# Side-chain replacements in a nanobody against a PIN domain

The target was a PIN domain-containing protein from Nitrospirota.

Target sequence: MVIIDTGPIVAFFDESEPSHEICKSTLKKIKVPLLTSWPVLTESFYLLGDWRKGQSELWDFIIAGGLNVYDIPSSDFGRLRDLMEKYSDKPMDLADATLVLIAEIQKIKTVFTLDRDDFYLYRPKHFTHFNIIPG

Starting nanobody, numbered sequentially along the chain: QVQLAESGGGLVQPGGSLRLSCSASGGYYKILTMGWYRQAPGKQRELVASIRLRRGPETNYADSVKGRFTISRDNVEKRVYLEMNNLKPEDTAVYYCNAEKRGRQYWGQGTQVTVSS

Co-folded model of the target and the binder:
Amino acid sequence: MVIIDTGPIVAFFDESEPSHEICKSTLKKIKVPLLTSWPVLTESFYLLGDWRKGQSELWDFIIAGGLNVYDIPSSDFGRLRDLMEKYSDKPMDLADATLVLIAEIQKIKTVFTLDRDDFYLYRPKHFTHFNIIPG
Amino acid sequence: QVQLAESGGGLVQPGGSLRLSCSASGGYYKILTMGWYRQAPGKQRELVASIRLRRGPETNYADSVKGRFTISRDNVEKRVYLEMNNLKPEDTAVYYCNAEKRGRQYWGQGTQVTVSS
Repeated sequence: MVIIDTGPIVAFFDESEPSHEICKSTLKKIKVPLLTSWPVLTESFYLLGDWRKGQSELWDFIIAGGLNVYDIPSSDFGRLRDLMEKYSDKPMDLADATLVLIAEIQKIKTVFTLDRDDFYLYRPKHFTHFNIIPG
Repeated sequence: QVQLAESGGGLVQPGGSLRLSCSASGGYYKILTMGWYRQAPGKQRELVASIRLRRGPETNYADSVKGRFTISRDNVEKRVYLEMNNLKPEDTAVYYCNAEKRGRQYWGQGTQVTVSS
């Protein structure tokens, strides 16, 4: 599986995004399921704003299984807090914390993000670093 | 969360030009809007220009700068620019880069622009 961040989700659906073409081409190369979190989807819908067609296309993509949403159990909330405290000087937001947590639990090394500099800093528990795409 | 750094300020004669640059890091692709505010001594901080970073660019300008200033973005380099032309003494101020992310405002440290003979 590949973990996907807010930037590529928004850029894929909005042709006016300068990163649209790179995100579209990167997505075509991914032959495994995409995994994300509800905080990332909340950000993605916020950034699409009141653009009803874009929001509808994102919903259609989620419902069709194009994005899988990981349900974080309450037993892992302590780890989320610890991650946000560890990276408090960045600081890490909740959306990034959920993606790092998912990477730790599911042992997924690859993240699809446009915020390369941020994810370059994160050290998930089972890896020295993320494999960041587009690369 | 968002770190902003301004450059390009300085001293210029009336009628001159300057280009301000703002680099942004820490979740750039989660930022909805960036822009420039300015504050002259004894005055409140005021919007100069703003540009939307997502869903295509939508720009806004203060009436006092329309036709003289142009805001632009480079999402690849994670920068926003303010081209300031036909500068006037009343444009003298500290110029602050601003970013709006998830309804919160983030600010740079400011760069001084002085328009004087």

All structures and binding outcomes here are computed predictions, with no measured affinities behind them.

## Trial 1: Tyr29Ser + Arg54Phe

In the binder's CDR1, Tyr29 lay against target Leu114 and Asp115, with a backbone hydrogen bond to the latter. In CDR2, Arg54 formed a salt bridge with target Glu17 and rested on Leu47. Adding Tyr29Ser + Arg54Phe was predicted to make binding far weaker, and the starting design was kept.

No reliable pose emerged. Phenylalanine cannot pair with a carboxylate, which may have mattered, but the two replacements could not be separated.

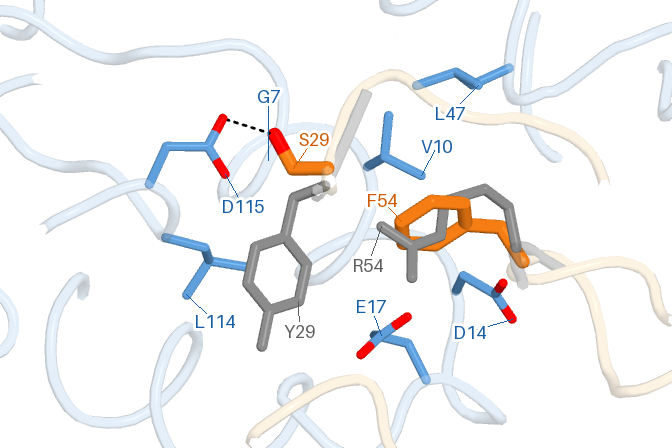
Tyr29Ser + Arg54Phe near target Glu17, Leu47, Leu114 and Asp115, with old side chains gray, new ones orange and target residues blue. Here and below, any dashes link polar atoms that lie close in one sampled model; the text counts only contacts that most of the models share.

## Trial 2: Gly27Arg + Tyr28Arg

These CDR1 residues made backbone hydrogen bonds, Gly27 to target Asp118 and Tyr28 to Asp115. For the double arginine replacement, the predicted verdict was strongly unfavorable.

The model could not place this binder with confidence. Arginines might seem suited to an acidic patch, but they may have disturbed the loop shape behind those backbone contacts.

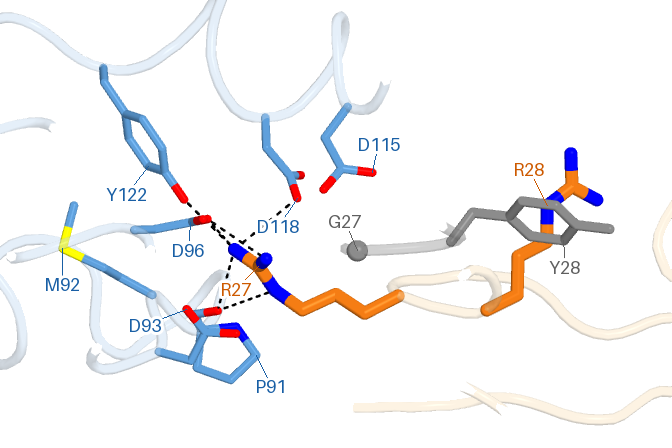
Gly27Arg + Tyr28Arg near target Asp93, Asp96, Asp115 and Asp118.

## Trial 3: Gly103Tyr

Gly103, in CDR3, only grazed target Tyr46. With tyrosine there, the binder was expected to bind about equally well, so the starting design stayed.

The new ring found no stable partner. Binder Arg102 traded its packing on Glu43 for packing on Tyr46, while Glu100 lost its hydrogen bond to Tyr46. These changes may have roughly cancelled.

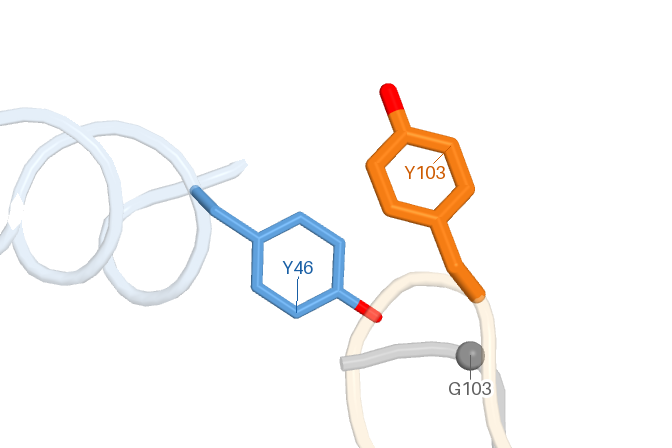
Gly103Tyr beside target Tyr46.

## Trial 4: Tyr29Arg + Leu32Phe

Tyr29 contacted target Leu114 and Asp115, while Leu32, also in CDR1, sat on the helical residues Tyr46 and Leu47. Against the best design so far, this pair computed as negative for binding and was dropped.

Locally it looked attractive. Arg29 formed a salt bridge with Asp115, lay against Leu114 and hydrogen-bonded to its backbone. Phe32 extended its contacts to Gly49, and binder Arg55 gained packing on Trp51. However, the backbone bonds from Gly27 and Tyr28 disappeared, as did Arg55's packing on Asp14. The larger ring or the longer side chain may have shifted the loops.

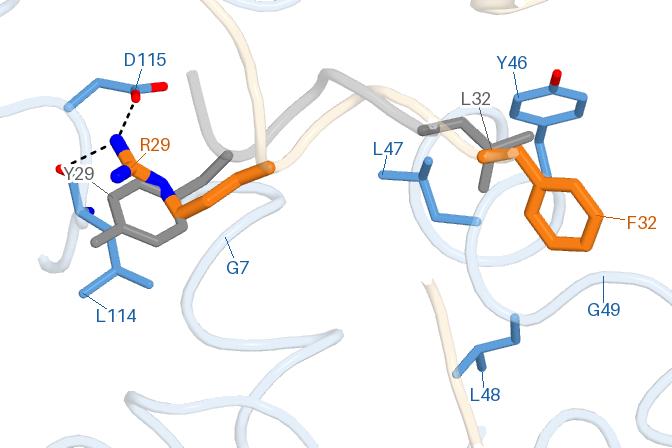
Tyr29Arg + Leu32Phe near target Tyr46, Leu47, Gly49, Leu114 and Asp115.

## Trial 5: Leu32Ala + Glu58Lys

Leu32 rested on target Tyr46 and Leu47, whereas Glu58 in CDR2 had no persistent target contact. Adding Leu32Ala + Glu58Lys was predicted to tighten binding, and this became the best design so far.

Ala32 only brushed the same residues and Lys58 found no steady partner, so the contacts did not explain the gain. Less crowding against the helix or a more positive charge facing an acidic target could have helped.

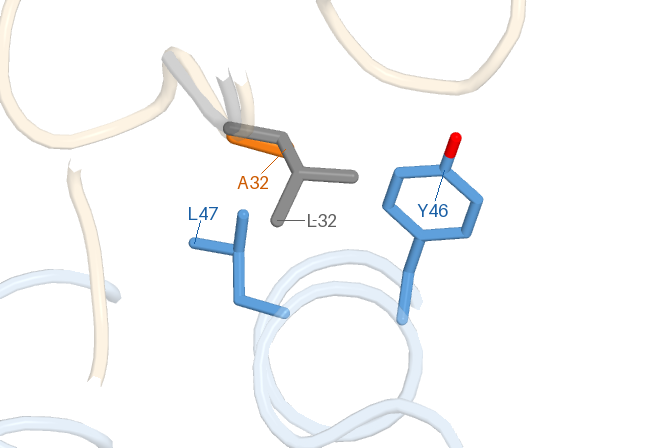
Leu32Ala beside target Tyr46 and Leu47.

## Trial 6: Tyr28Val + Tyr29Leu + Gly103Phe

Both binder tyrosines made backbone hydrogen bonds to target Asp115, and Tyr29 also packed against it and Leu114. Gly103 now had a backbone bond to Tyr46. The computed verdict on these three replacements was strongly unfavorable.

No trustworthy pose remained. The hydrophobic replacements may have altered the loops that presented those backbone groups, though none could be blamed individually.

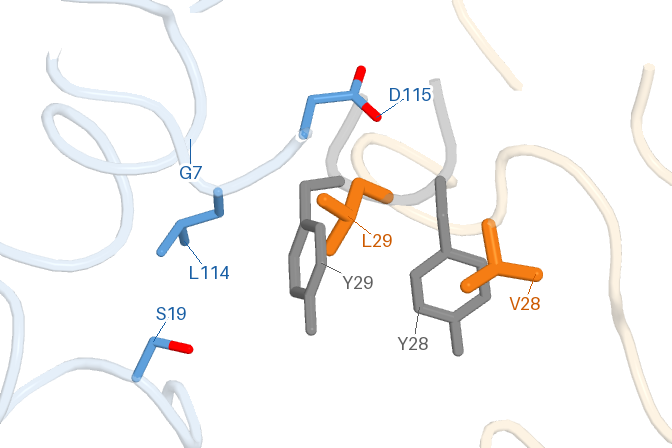
Tyr28Val and Tyr29Leu near target Leu114 and Asp115.

## Trial 7: Leu53Arg + Arg54Phe

In the current model, CDR2's Leu53 made only glancing contact with target Glu17, and Arg54 lay on Leu47. With both replaced, the binder was predicted to bind far worse.

Arg53 packed against Glu17 and formed a salt bridge with it, Phe54 covered Leu47 and Gly49, and Ala32 settled on Tyr46. Yet Tyr29 lost its backbone bond to Asp115, and Arg55 lost both its packing on Asp14 and its bond to the Leu48 backbone. Moving the charge one position along apparently did not compensate for disturbing the neighbors.

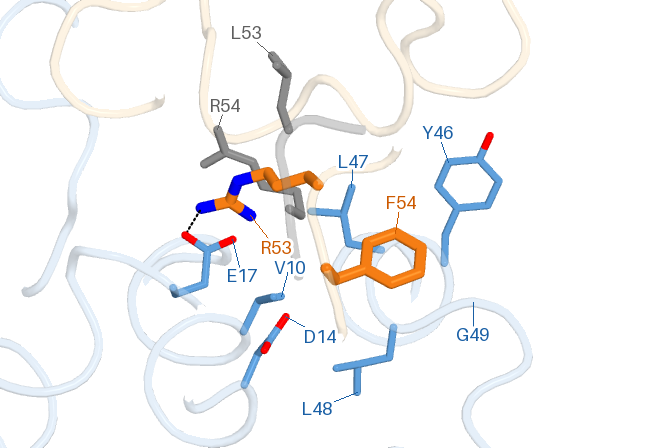
Leu53Arg + Arg54Phe near target Glu17, Leu47 and Gly49.

## Trial 8: Lys30Gly + Leu53Tyr + Arg55Leu

CDR1's Lys30 formed salt bridges with target Glu43, Asp93 and Asp96, while Leu53 skimmed Glu17. Arg55 paired with Asp50 and both packed against and hydrogen-bonded to Asp14 and Leu48. Compared with the best design so far, the computed outcome was strongly negative.

The variant had no credible pose. Removing the lysine from its cluster of carboxylates was a plausible cause, though the other replacements may have contributed.

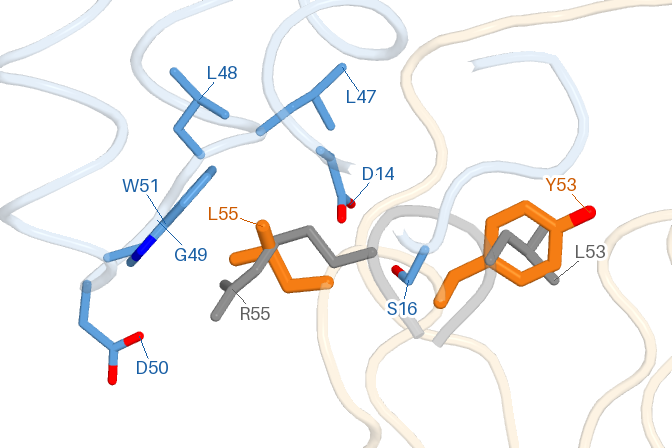
Leu53Tyr and Arg55Leu near target Asp14, Leu48, Asp50 and Trp51.

## Trial 9: Tyr29Ser + Arg55Thr + Gly103Arg

Tyr29 lay on target Leu114 and Asp115, Arg55 spanned Asp14, Leu48 and Asp50, and Gly103's backbone bonded to Tyr46. Adding these replacements was predicted to make binding tighter, and all three were carried forward.

Ser29 retained contact with Leu114. Thr55 gave up the Asp50 salt bridge but kept the backbone bond to Asp14 and nestled against Leu48 and Trp51. Arg103 had no steady contact. The backbone bonds from Gly27 and Tyr28 vanished, while Lys30 lost its Glu43 salt bridge and gained bridges to Asp5 and Asp115.

The smaller side chains may have let the lysine settle differently among the acids. Since Tyr29Ser was tolerated here, suspicion for trial 1 shifted toward Arg54Phe.

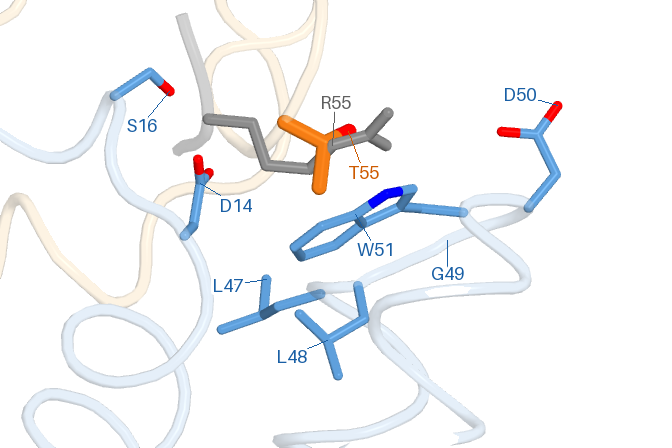
Arg55Thr near target Asp14, Leu48, Asp50 and Trp51.

## Trial 10: Gly27Asp + Ser29Thr + Glu100Gln

Gly27 lightly touched target Asp115, Ser29 rested on Leu114, and CDR3's Glu100 hydrogen-bonded to Tyr46. For this combination, the predicted verdict was strongly unfavorable.

No dependable pose was found. An aspartate near target Asp115 could have been repelled, but losing glycine's flexibility or making either of the more conservative replacements might also have mattered.

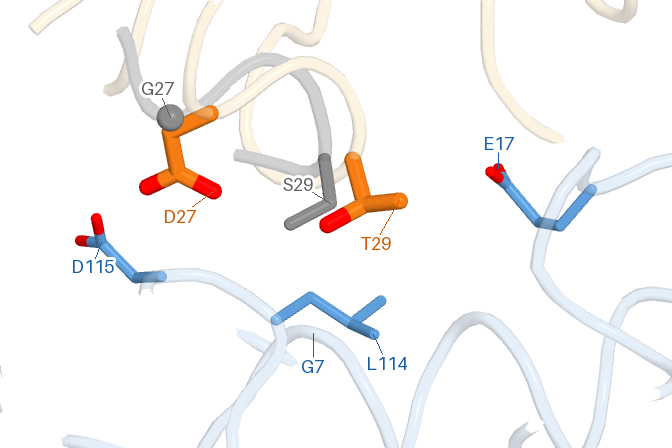
Gly27Asp and Ser29Thr near target Leu114 and Asp115.

## Trial 11: Gly27Pro

Binder Gly27 sat just within reach of target Asp115. With proline in its place, the binder was expected to bind worse, and the glycine stayed.

Pro27 made the same marginal contact, so the contacts offered no explanation. Proline's ring restricts the backbone and may have excluded a conformation that CDR1 preferred.

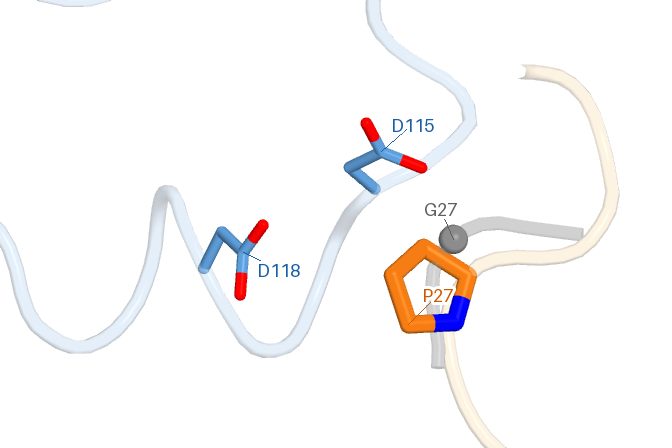
Gly27Pro near target Asp115 and Asp118.

## Trial 12: Lys30Asn + Arg54Met

Lys30 formed salt bridges with target Asp5, Asp96 and Asp115, while Arg54 paired with Glu17 and lay on Leu47. Against the best design so far, this pair computed as strongly negative for binding.

The model found no convincing pose. Asparagine is short and neutral, and methionine keeps much of arginine's reach without its charge, so lost charge pairing at either site was a likely cause.

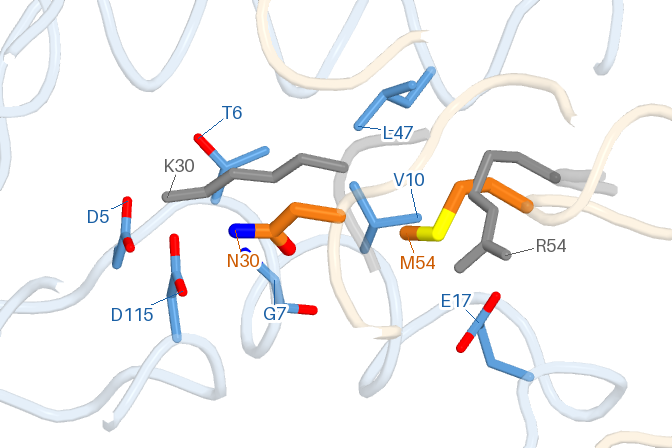
Lys30Asn + Arg54Met near target Asp5, Glu17, Leu47 and Asp115.

## Trial 13: Lys101Tyr

Lys101 in CDR3 made only a faint contact with target Asp118. Adding Lys101Tyr was predicted to tighten binding, giving a new best design so far.

Tyr101 was no closer to a firm contact. Instead, binder Glu100 gained packing on Tyr46 and Arg102 lost its packing on Glu43. The benefit was probably indirect, perhaps through a small adjustment of CDR3.

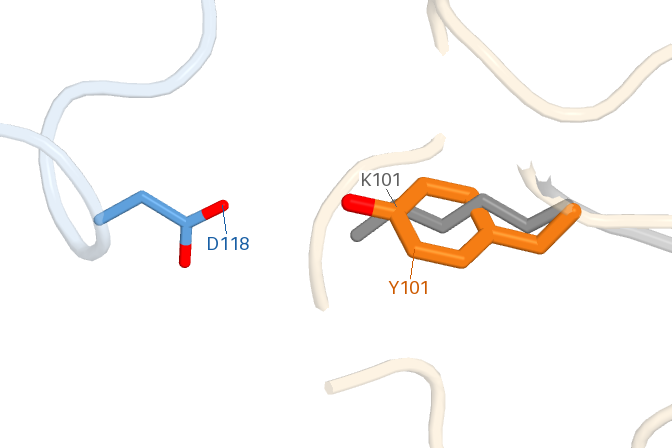
Lys101Tyr beside target Asp118.

## Trial 14: Gly27Val

Binder Gly27 still only skirted target Asp115. For valine at this position, the computed verdict was unfavorable, and the replacement was dropped.

Val27 packed against Asp115, Ser29 hydrogen-bonded to it, Gln1 bonded to the target's Lys90 backbone, and Arg102 regained packing on Glu43. These gains did not account for the outcome. As with the other replacements here, the loop may have needed glycine's backbone freedom.

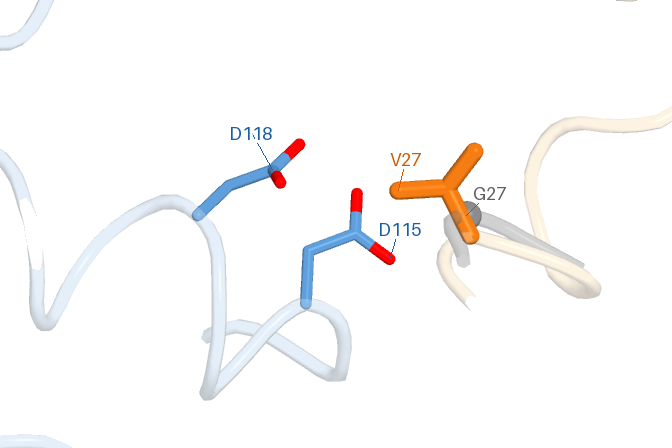
Gly27Val near target Asp115 and Asp118.

## Trial 15: Ser29Arg + Arg54Leu

Ser29 touched target Leu114, and Arg54 spanned Glu17 and Leu47. With Ser29Arg + Arg54Leu, the binder was predicted to bind far worse, and neither was kept.

No reliable pose resulted. Leucine could not maintain the Glu17 salt bridge, and arginine at 29 had already appeared in a poorer variant, so either might have been responsible.

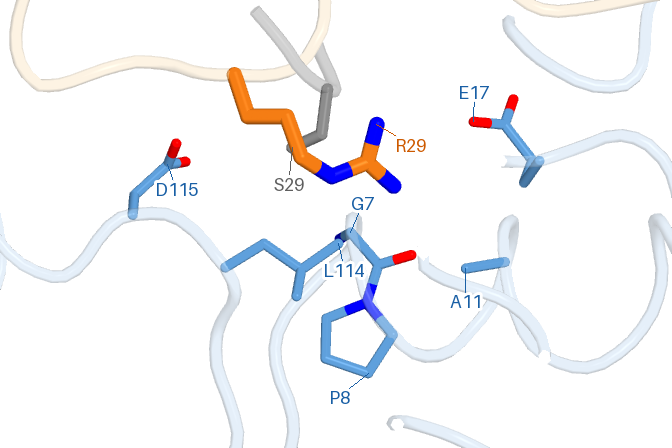
Ser29Arg, laid onto the earlier design's pose, near target Glu17, Leu114 and Asp115.

## The final design

The overall best came from trial 13 and carried Tyr29Ser + Leu32Ala + Arg55Thr + Glu58Lys + Lys101Tyr + Gly103Arg. It had a confidently modelled interface and was predicted to bind far better than the start.

Final sequence: QVQLAESGGGLVQPGGSLRLSCSASGGYSKIATMGWYRQAPGKQRELVASIRLRTGPKTNYADSVKGRFTISRDNVEKRVYLEMNNLKPEDTAVYYCNAEYRRRQYWGQGTQVTVSS

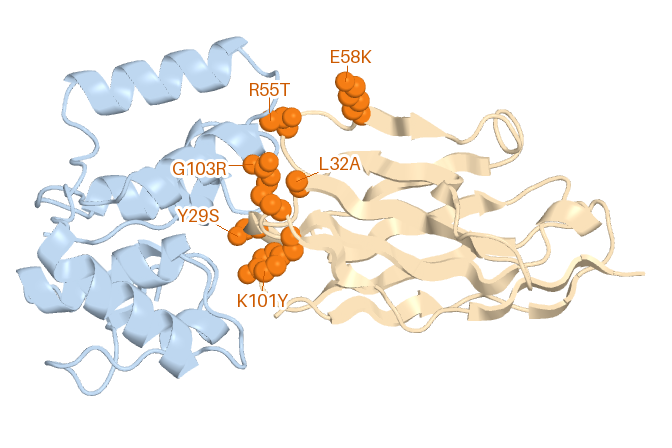
The final complex, with the target pale blue, the binder pale orange and side chains that differ from the start as orange spheres.

## What this target wants

The predictions favored long, positive side chains aimed at the target's acids. In the final model, binder Lys30 paired with Asp5, Asp96 and Asp115, Arg102 with Glu43, Asp93 and Asp96, Arg54 with Glu17, and Arg52 with Asp50. Every variant lacking Lys30 or Arg54 fared far worse, although neither was replaced alone.

Around these charges, the favored designs had small side chains: Ser29 on target Leu114, Thr55 on Leu48 and Trp51, and alanine at 32, all introduced in combinations. Binder Glu100 hydrogen-bonded to Tyr46 and packed against it alongside Arg103, while framework Asn75 and Val76 rested on Pro18. Tyrosine was preferred to lysine at 101 despite making little contact.

The predictions argued against replacing Gly27, putting hydrophobic residues at 54, or adding arginines to CDR1 simply because acids lay nearby. Extra contacts alone were a poor guide, since several variants gained them and were still predicted to bind worse.